The target is an OmpA-like domain-containing protein from Burkholderiales, possibly a single domain of it.

Target sequence: MKMFRPLLLASLCGFTLGVSAQTPEAPPAAASAAEAVDLGKTVPTAESIAEGLFPDDKCKELEAAGFKCMGFKPAIKYSLPATSFKVGSAELPAVLKKQLDVFADVLKTKKNSDRKVRVIGHADASGTPAANQALSIKRAESVRDYLVAKGADPALLVIEGAGAKDLKNPANPKAGENRRVEIGRK

Starting minibinder, 94 residues: MSDEEIIELLKARLSSIVLQMSGGPASETFKYLSDVSKHKKKDAKSPRIKKFLEKLEKYFYEEYEKYKGKKITLSLEEMNKIKNKIFDKAEKEL

Here is the predicted structure of the unmutated complex.
């Protein structure tokens, strides 16, 4: 005669009912702090950049208009066009300058802000680690200098060089998309 | 703050969401934009602002339905084009 039915009472230990922090205003987890928003060649609006870099300020404006602003505020990091840097160069391409003009417009309104903005230079895996580190710093410096020339307060800006340590496309370490600058909240 | 100024502030907020959700499935972005519009409609005190948000809720939901279940990712340029078309349509109907 058949059969022991194993009533597998699933051991349900360990379902923590974490309170979902996801409100209607919170983006899905795909926009997490671990990933950069890739601008591609798009020139963003100043308001969208201000929202990402200074979300508390924009939240205060919305609340002053009578709207609740509660929501997920991930650390926002923008990846600026990876293919715009030539191999071994820190010279700013024209498309990148158009994007940076928007960042400068936002930053020049933030005198005496306690929030810092980080500029991170990246290289592809061509060349030595030391050369990649130096080049990544020069790219971040070129961006910082451009932003300052356009009116950004240098005290707001922190630069870093990541060398080739944080590839955008690890499957293709020499791809142009690895040659980039990222700008974000510190 | 005038109704026009509030409309521009709301448009800027929704535009930032499109930027932040860039690279994800188009259906998720449109569903979220619809849900945010629905939620903020409850806070609106002006009939004009409430009507604007009602139209955004509807039009973003209609876009969601086009992409639902298709796992399509649109470029940021394409997403902004659709978003701006919906903004313009909603504003013309106020």
């Amino acid at each position: 005669m058949k059969m022991f039915r194993p009533l597998l009472l699933a051991s349900l230990c360990g379902f923590t009912l974490g309170v979902s922090a996801q409100t209607p205003e919170a983006p899905p987890a795909a926009a997490s702090a671990a990933e950069a928003v890739d601008l591609g060649k798009t020139v963003p609006t100043a308001e969208s950049i201000a929202e990402g870099l200074f979300p508390d300020d924009k939240c205060k404006e919305l609340e002053a208009a009578g709207f609740k602003c509660m929501g997920f505020k991930p650390a926002i990091k923008y990846s600026l066009p990876a293919t715009s840097f030539k191999v071994g160069s820190a010279e700013l391409p024209a498309v990148l300058k158009k994007q940076l003009d928007v960042f400068a417009d936002v930053l020049k309104t933030k005198k005496n802000s306690d929030r810092k903005v980080r500029v991170i230079g990246h290289a592809d895996a061509s060349g030595t680690p030391a050369a990649n580190q130096a080049l990544s710093i020069k790219r971040a410096e070129s961006v910082r200098d451009y932003l300052v020339a356009k009116g950004a307060d240098p005290a707001l800006l922190v630069i870093e060089g990541a060398g080739a340590k944080d590839l955008k496309n690890p499957a293709n370490p020499k791809a142009g998309e690895n040659r980039r600058v990222e700008i974000g909240r510190k | 703050m005038s109704d026009e100024e509030i409309i521009e502030l709301l448009k800027a907020r929704l535009s930032s969401i499109v930027l932040q959700m860039s690279g994800g499935p188009a259906s998720e972005t449109f569903k979220y934009l619809s849900d945010v519009s629905k939620h903020k409609k409850k806070d609106a005190k002006s009939p004009r602002i409430k009507k604007f948000l009602e139209k955004l809720e509807k039009y973003f939901y209609e876009e969601y339905e086009k992409y639902k279940g298709k796992k399509i990712t649109l470029s940021l340029e394409e997403m902004n084009k659709i978003k701006n078309k919906i903004f313009d349509k909603a504003e013309k109907e106020l």

The site on the target spans a proline-rich loop (Pro24 to Pro28), helical glutamates (Glu47, Glu51, Glu61), a strand bearing Val37, and a loop containing Phe67 and Phe72. The binder meets it mainly through helices 1 and 2. All structures and binding effects described here are computed, not measured. Target residues are labelled as such, and all others belong to the binder. Each variant is built on and compared with the working design, the best found so far.

Variant 1 combines p.Ala12Gly and p.His39Gln. Ala12 in helix 1 rests against target Glu47, and His39 in helix 2 against target Pro24. Judged against the starting design, the pair confers improved predicted binding. Gly12 only grazes target Glu47, Ser48 and Glu51, while Gln39 keeps the proline contact. These contacts do not explain the gain. Both mutations enter the working design.

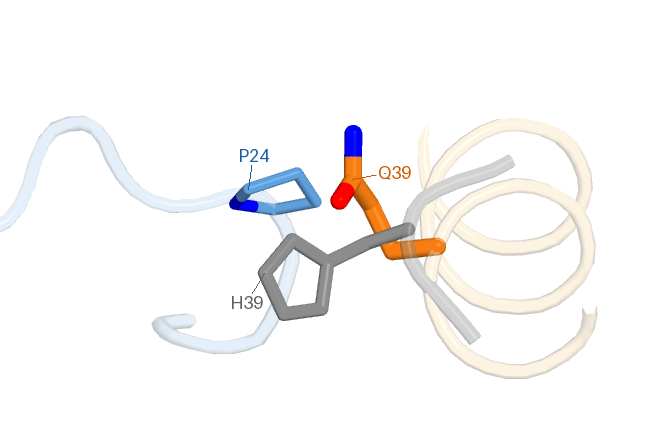
The p.His39Gln mutation beside target Pro24, with the old side chain gray, the new one orange and the target blue. Throughout, dashed lines are the polar contacts of just the one model drawn; the text goes by what most predictions agree on, which may be fewer bonds.

Variant 2 carries p.Ile17Leu and p.Asp43Asn. Ile17 in helix 1 touches target Phe72, while Asp43 in helix 2 meets target Phe67 and hydrogen-bonds to the backbone of target Lys68. Predicted affinity decreases. The phenylalanine contacts survive, but Asn43 lacks the hydrogen bond, and Gln20 and Tyr32 lose bonds to the backbone of target Lys73 and Pro24, respectively. Those losses may account for the decline.

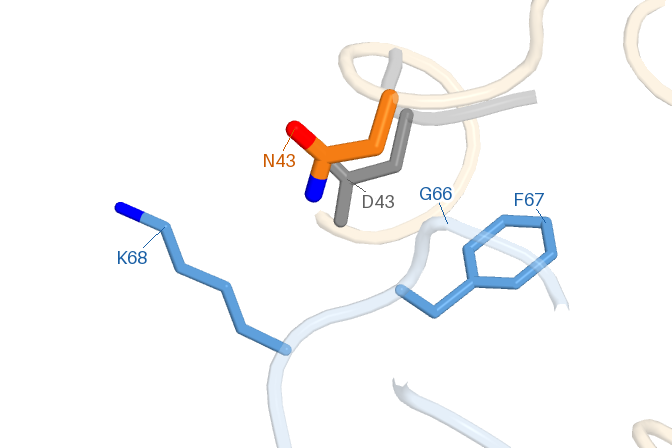
The p.Asp43Asn mutation with target Gly66, Phe67 and Lys68.

Variant 3 introduces p.Ser15Arg and p.Val36Leu. Ser15 in helix 1 brushes target Thr45 and Ser48, and Val36 in helix 2 lies against target Pro24. With these mutations present, the binder's hold is expected to loosen greatly. No reliable bound arrangement emerges, so crowding by the larger side chains is only a conjecture.

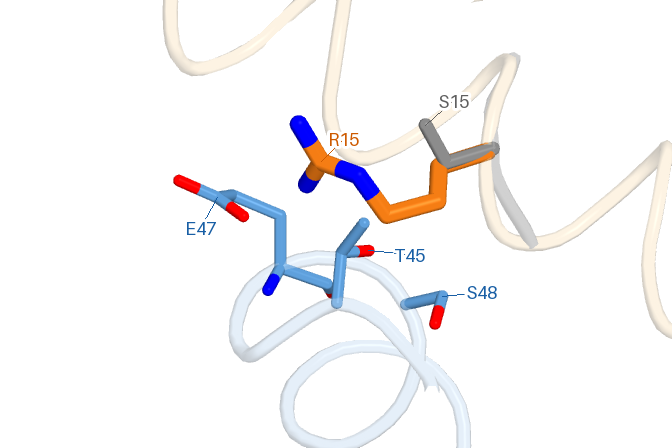
The p.Ser15Arg mutation, overlaid on the earlier design's pose, near target Thr45, Glu47 and Ser48.

Variant 4 pairs p.Glu8Lys with p.Ser22Gln. Glu8 in helix 1 sits near the similarly charged target Glu47, and Ser22, in the following loop, has no steady partner. The modelled complex is more stable. Lys8 now leans on target Glu47, and Gln22 hydrogen-bonds to the backbone of target Asp38. Arg13 gains a salt bridge to target Glu25, although Gln20 loses its bond to target Lys73. Relief of charge repulsion and glutamine's longer reach may both help. Both mutations are kept.

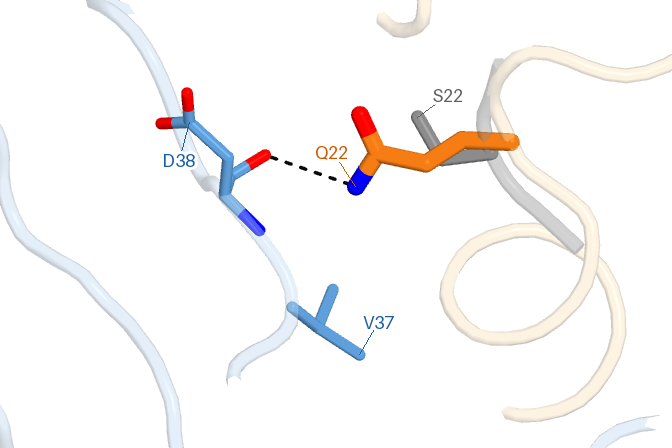
The p.Ser22Gln mutation with target Val37 and Asp38.

Variant 5 makes p.Arg13Val and p.Gln20Phe in helix 1. Arg13 forms salt bridges with target Glu25 and Glu51 and touches target Phe72. Gln20 meets target Pro74 and bonds to the backbone of target Ala75. The predicted direction of binding is sharply downward. The binder can no longer be placed with confidence, plausibly because hydrophobic side chains cannot replace these polar links.

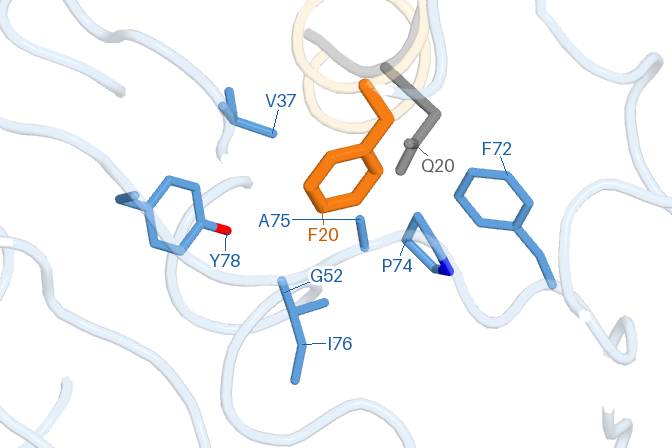
The p.Gln20Phe mutation among target Phe72, Pro74, Ala75 and Tyr78.

Variant 6 carries p.Met21Val and p.Tyr32Ile. Met21, ending helix 1, contacts target Pro27 and Pro28. Tyr32 in helix 2 lies along the same loop, hydrogen-bonding to the backbone of target Pro24, Glu25 and Ala26. Against the working design, the pair confers greatly diminished predicted binding. Neither new residue keeps a steady contact, the binder shifts, and Arg13 loses its bridge to target Glu25. The short, branched replacements probably cannot reach the loop, and isoleucine has no hydroxyl to offer it.

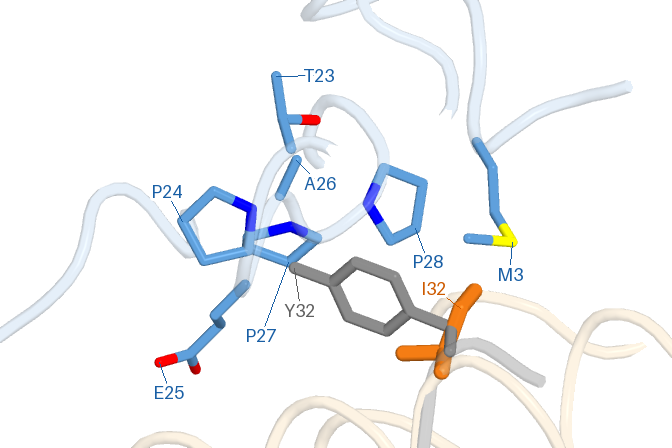
The p.Tyr32Ile mutation beside target Pro24 through Pro28.

Variant 7 combines p.Leu19Gln and p.Thr73Ile. Leu19 in helix 1 only skims target Val37, Leu39, Ser48 and Tyr78, and the loop residue Thr73 has no lasting target contact. Computed affinity increases. Gln19 settles against target Val37 and hydrogen-bonds to target Ser48. Gln20 regains its bond to target Lys73 and Leu76 reaches target Leu39, while Leu9 leaves target Leu62. Ile73 still has no steady partner, so an amide suiting a partly polar patch is the likelier explanation, though it is not tested alone. Both mutations are carried forward.

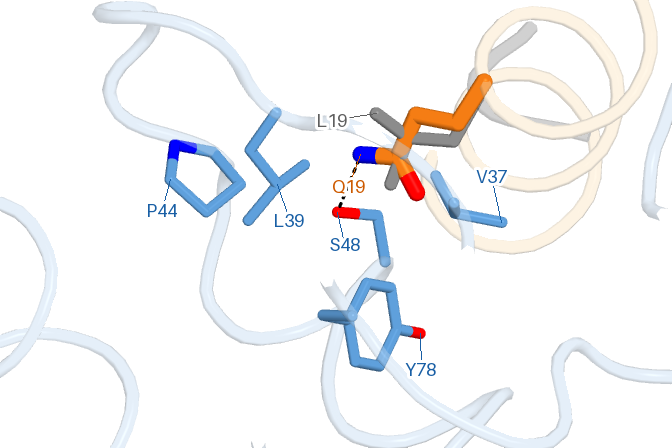
The p.Leu19Gln mutation among target Val37, Leu39, Ser48 and Tyr78.

Variant 8 joins p.Val36Leu to p.Lys40Arg. Val36 now lightly touches target Pro24 and Glu25. Lys40 in helix 2 forms a salt bridge with target Glu25, rests on target Phe67 and bonds to the backbone of target Lys68. With this pair, the hold is predicted to loosen considerably. Arg40 adds a backbone bond to target Met70, but the binder moves, and neither it nor Arg13 bridges to target Glu25. Extra bulk may displace helix 2, which would also fit the earlier Leu36 variant.

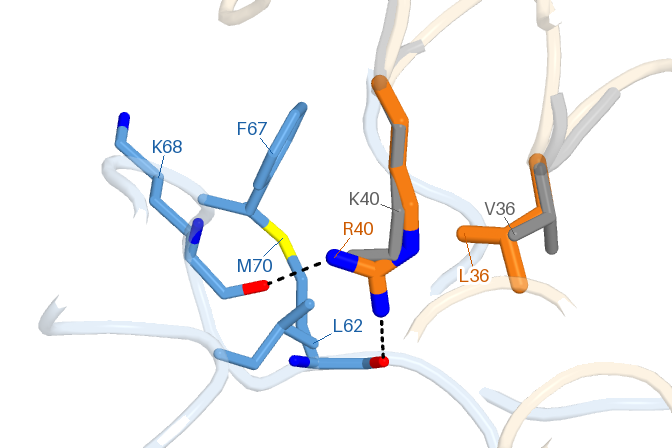
The p.Lys40Arg and p.Val36Leu mutations, with the old binder overlaid on the new pose, near target Phe67, Lys68 and Met70.

Variant 9 introduces p.Arg13Gly and p.Gln20Arg. Arg13 bridges target Glu25 and Glu51, while Gln20 bonds to the backbone of target Lys73 and touches target Pro74 and Ala75. The complex is predicted to be far less stable. No dependable placement is found. Glycine removes the charged side chain and may weaken the helix, and an arginine two turns along apparently cannot compensate.

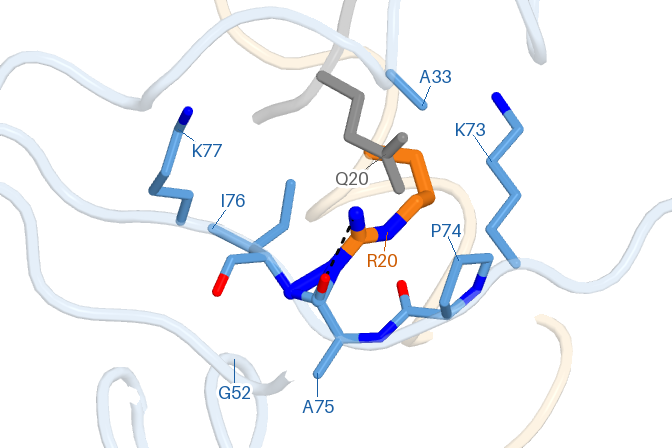
The p.Gln20Arg mutation beside target Lys73 through Lys77.

Variant 10 makes p.Met1Tyr and p.Ser16Tyr. The terminal Met1 grazes target Glu61 and Ala65, and Ser16 in helix 1 abuts target Glu51. Predicted binding moves steeply downward. Tyr1 meets target Ala64 and Ala65, while Tyr16 contacts target Glu51, Pro55, Phe72 and Ile76 and bonds to the backbone of target Pro74. However, the binder shifts and Arg13 loses its bridge to target Glu25. The added contacts seem to come at the expense of a better overall fit.

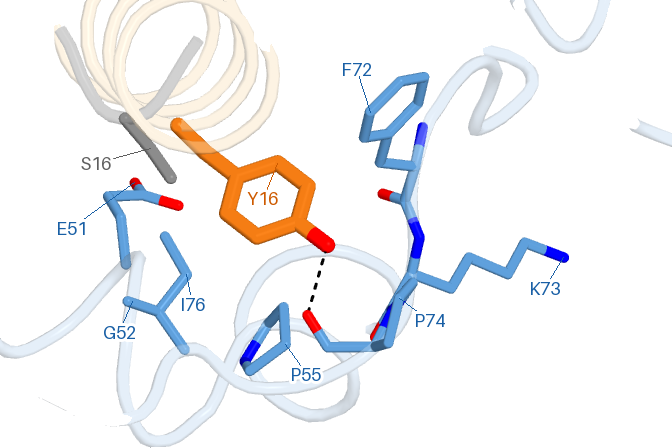
The p.Ser16Tyr mutation among target Glu51, Pro55, Phe72, Pro74 and Ile76.

Variant 11 pairs p.Lys8Asn with p.Gly12Asp. Lys8 contacts target Glu47, and Gly12 lies just within reach of target Glu47, Ser48 and Glu51. Relative to the working design, the pair confers diminished predicted binding. Asn8 has no steady partner, and Asp12 merely brushes target Lys58. The binder is repositioned, parting Arg13 from target Glu25 and breaking the bond from Gln19 to target Ser48. A more negative helix face is probably repelled by this acidic patch.

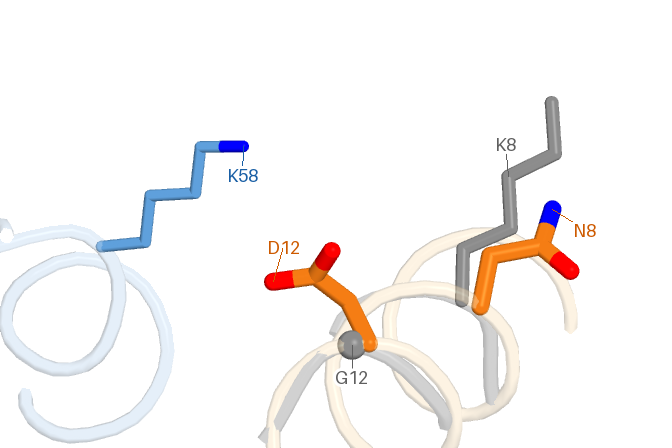
The p.Gly12Asp and p.Lys8Asn mutations with target Lys58, the old binder overlaid on the new pose.

Variant 12 carries p.Arg13Gln and p.Lys40Gln. Both original residues form salt bridges with target Glu25, and Arg13 also pairs with target Glu51. Modelled affinity decreases sharply. Gln13 turns to target Leu62 and Met70, bonding to the latter's backbone, and Gln40 retains the contacts with target Phe67 and Lys68. Neutral amides can hydrogen-bond, but apparently cannot stand in for the lost charge pairing.

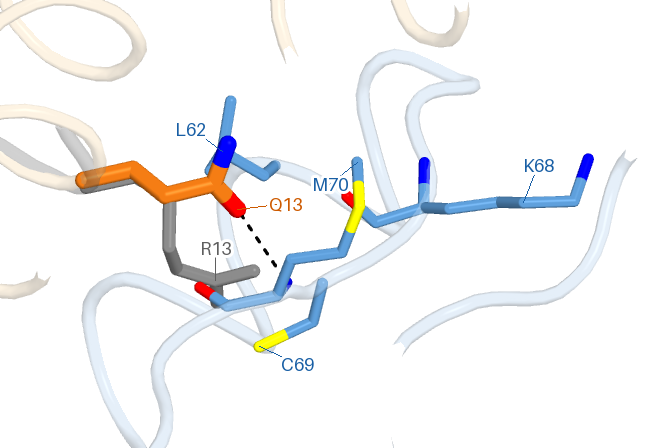
The p.Arg13Gln mutation near target Leu62 and Met70, the old binder overlaid on the new pose.

Variant 13 combines p.Ile6Leu and p.Ile17Val in helix 1. Ile6 sits against target Ala65 and Phe67, and Ile17 against target Phe72. Given these mutations, the hold is expected to loosen markedly. Both replacements keep the same partners, Leu9 and Arg13 pick up target Leu62, and Gln20 loses its bond to target Lys73. Isoleucine's exact shape may matter, but the contacts do not explain so large a drop.

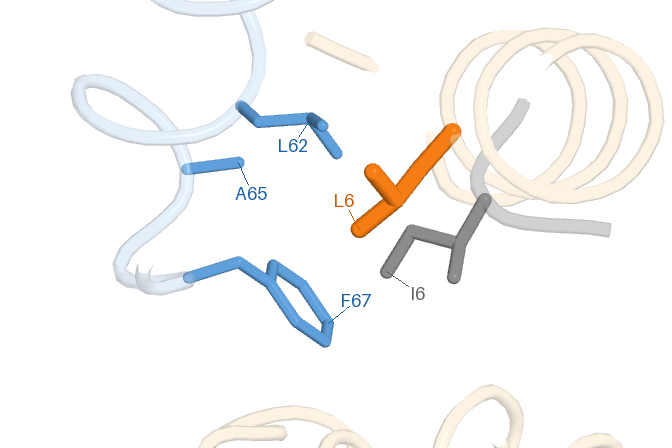
The p.Ile6Leu mutation with target Leu62, Ala65 and Phe67.

Variant 14 introduces p.Leu9Ala and p.Arg13Ala. Leu9 in helix 1 rests on target Glu61, and Arg13 engages target Glu25, Glu51 and Phe72. The computed complex is much less stable. Ala9 touches target Glu61 and Leu62, and Ala13 keeps only target Phe72. The binder shifts, and the hydrogen bonds of Gln19 and Gln20 vanish along with the salt bridges. This suggests that the longer side chains help keep helix 1 in register.

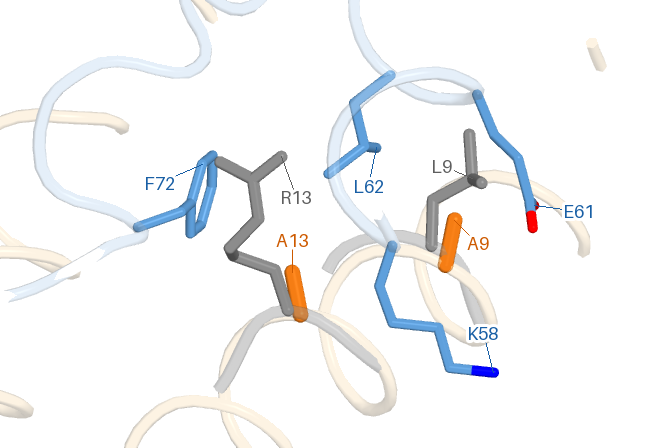
The p.Arg13Ala and p.Leu9Ala mutations near target Glu61, Leu62 and Phe72, the old binder overlaid on the new pose.

Variant 15 makes p.Lys40Asp and p.Asp43Asn. Both original residues touch target Phe67, and Lys40 also links to target Glu25 and the backbone of target Lys68. The predicted direction of binding is strongly downward. No trustworthy bound structure results. Asp40 would put a negative charge near target Glu25, so repulsion is a plausible cause, though Asn43 may contribute.

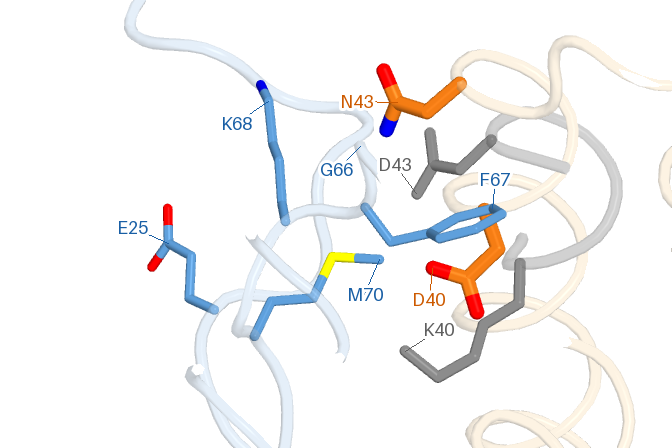
The p.Lys40Asp and p.Asp43Asn mutations with target Glu25, Phe67 and Lys68.

The best design overall is variant 7, which carries p.Glu8Lys, p.Ala12Gly, p.Leu19Gln, p.Ser22Gln, p.His39Gln and p.Thr73Ile. It is predicted to bind far better than the starting design, and its interface is modelled with confidence.

Final sequence: MSDEEIIKLLKGRLSSIVQQMQGGPASETFKYLSDVSKQKKKDAKSPRIKKFLEKLEKYFYEEYEKYKGKKIILSLEEMNKIKNKIFDKAEKEL

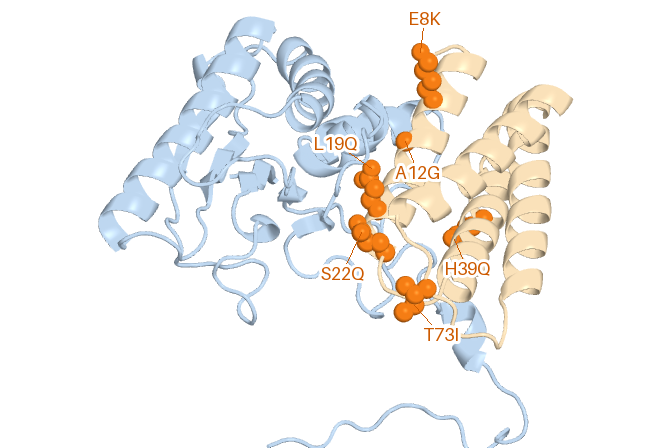
The final complex, with the target pale blue, the binder pale orange and side chains that differ from the start as orange spheres.

The predictions favor a binder that presents positive charge to the target's glutamates: Arg13 to target Glu25 and Glu51, Lys40 to target Glu25, and Lys8 beside target Glu47. They also favor hydrophobic cover, with Ile6, Leu10, Ala44 and Leu53 around target Phe67 and Ile17 on target Phe72. Polar side chains of sufficient reach complete the interface. Gln19 bonds to target Ser48, Gln20 and Gln22 bond to the target backbone, and Tyr32 both lines and bonds to the proline-rich loop. Small residues appear to suit positions 12, 15 and 16.

Because the mutations come in pairs, each single-position preference remains an inference. With that caution, the predictions argue against replacing Arg13, Lys40 or Asp43, placing acidic residues at 8 or 12, adding bulk at 15, 16 or 36, and shortening Met21 or Tyr32. They also disfavor the conservative swaps tried at Ile6 and Ile17, and new contacts gained by shifting the binder away from its salt bridges.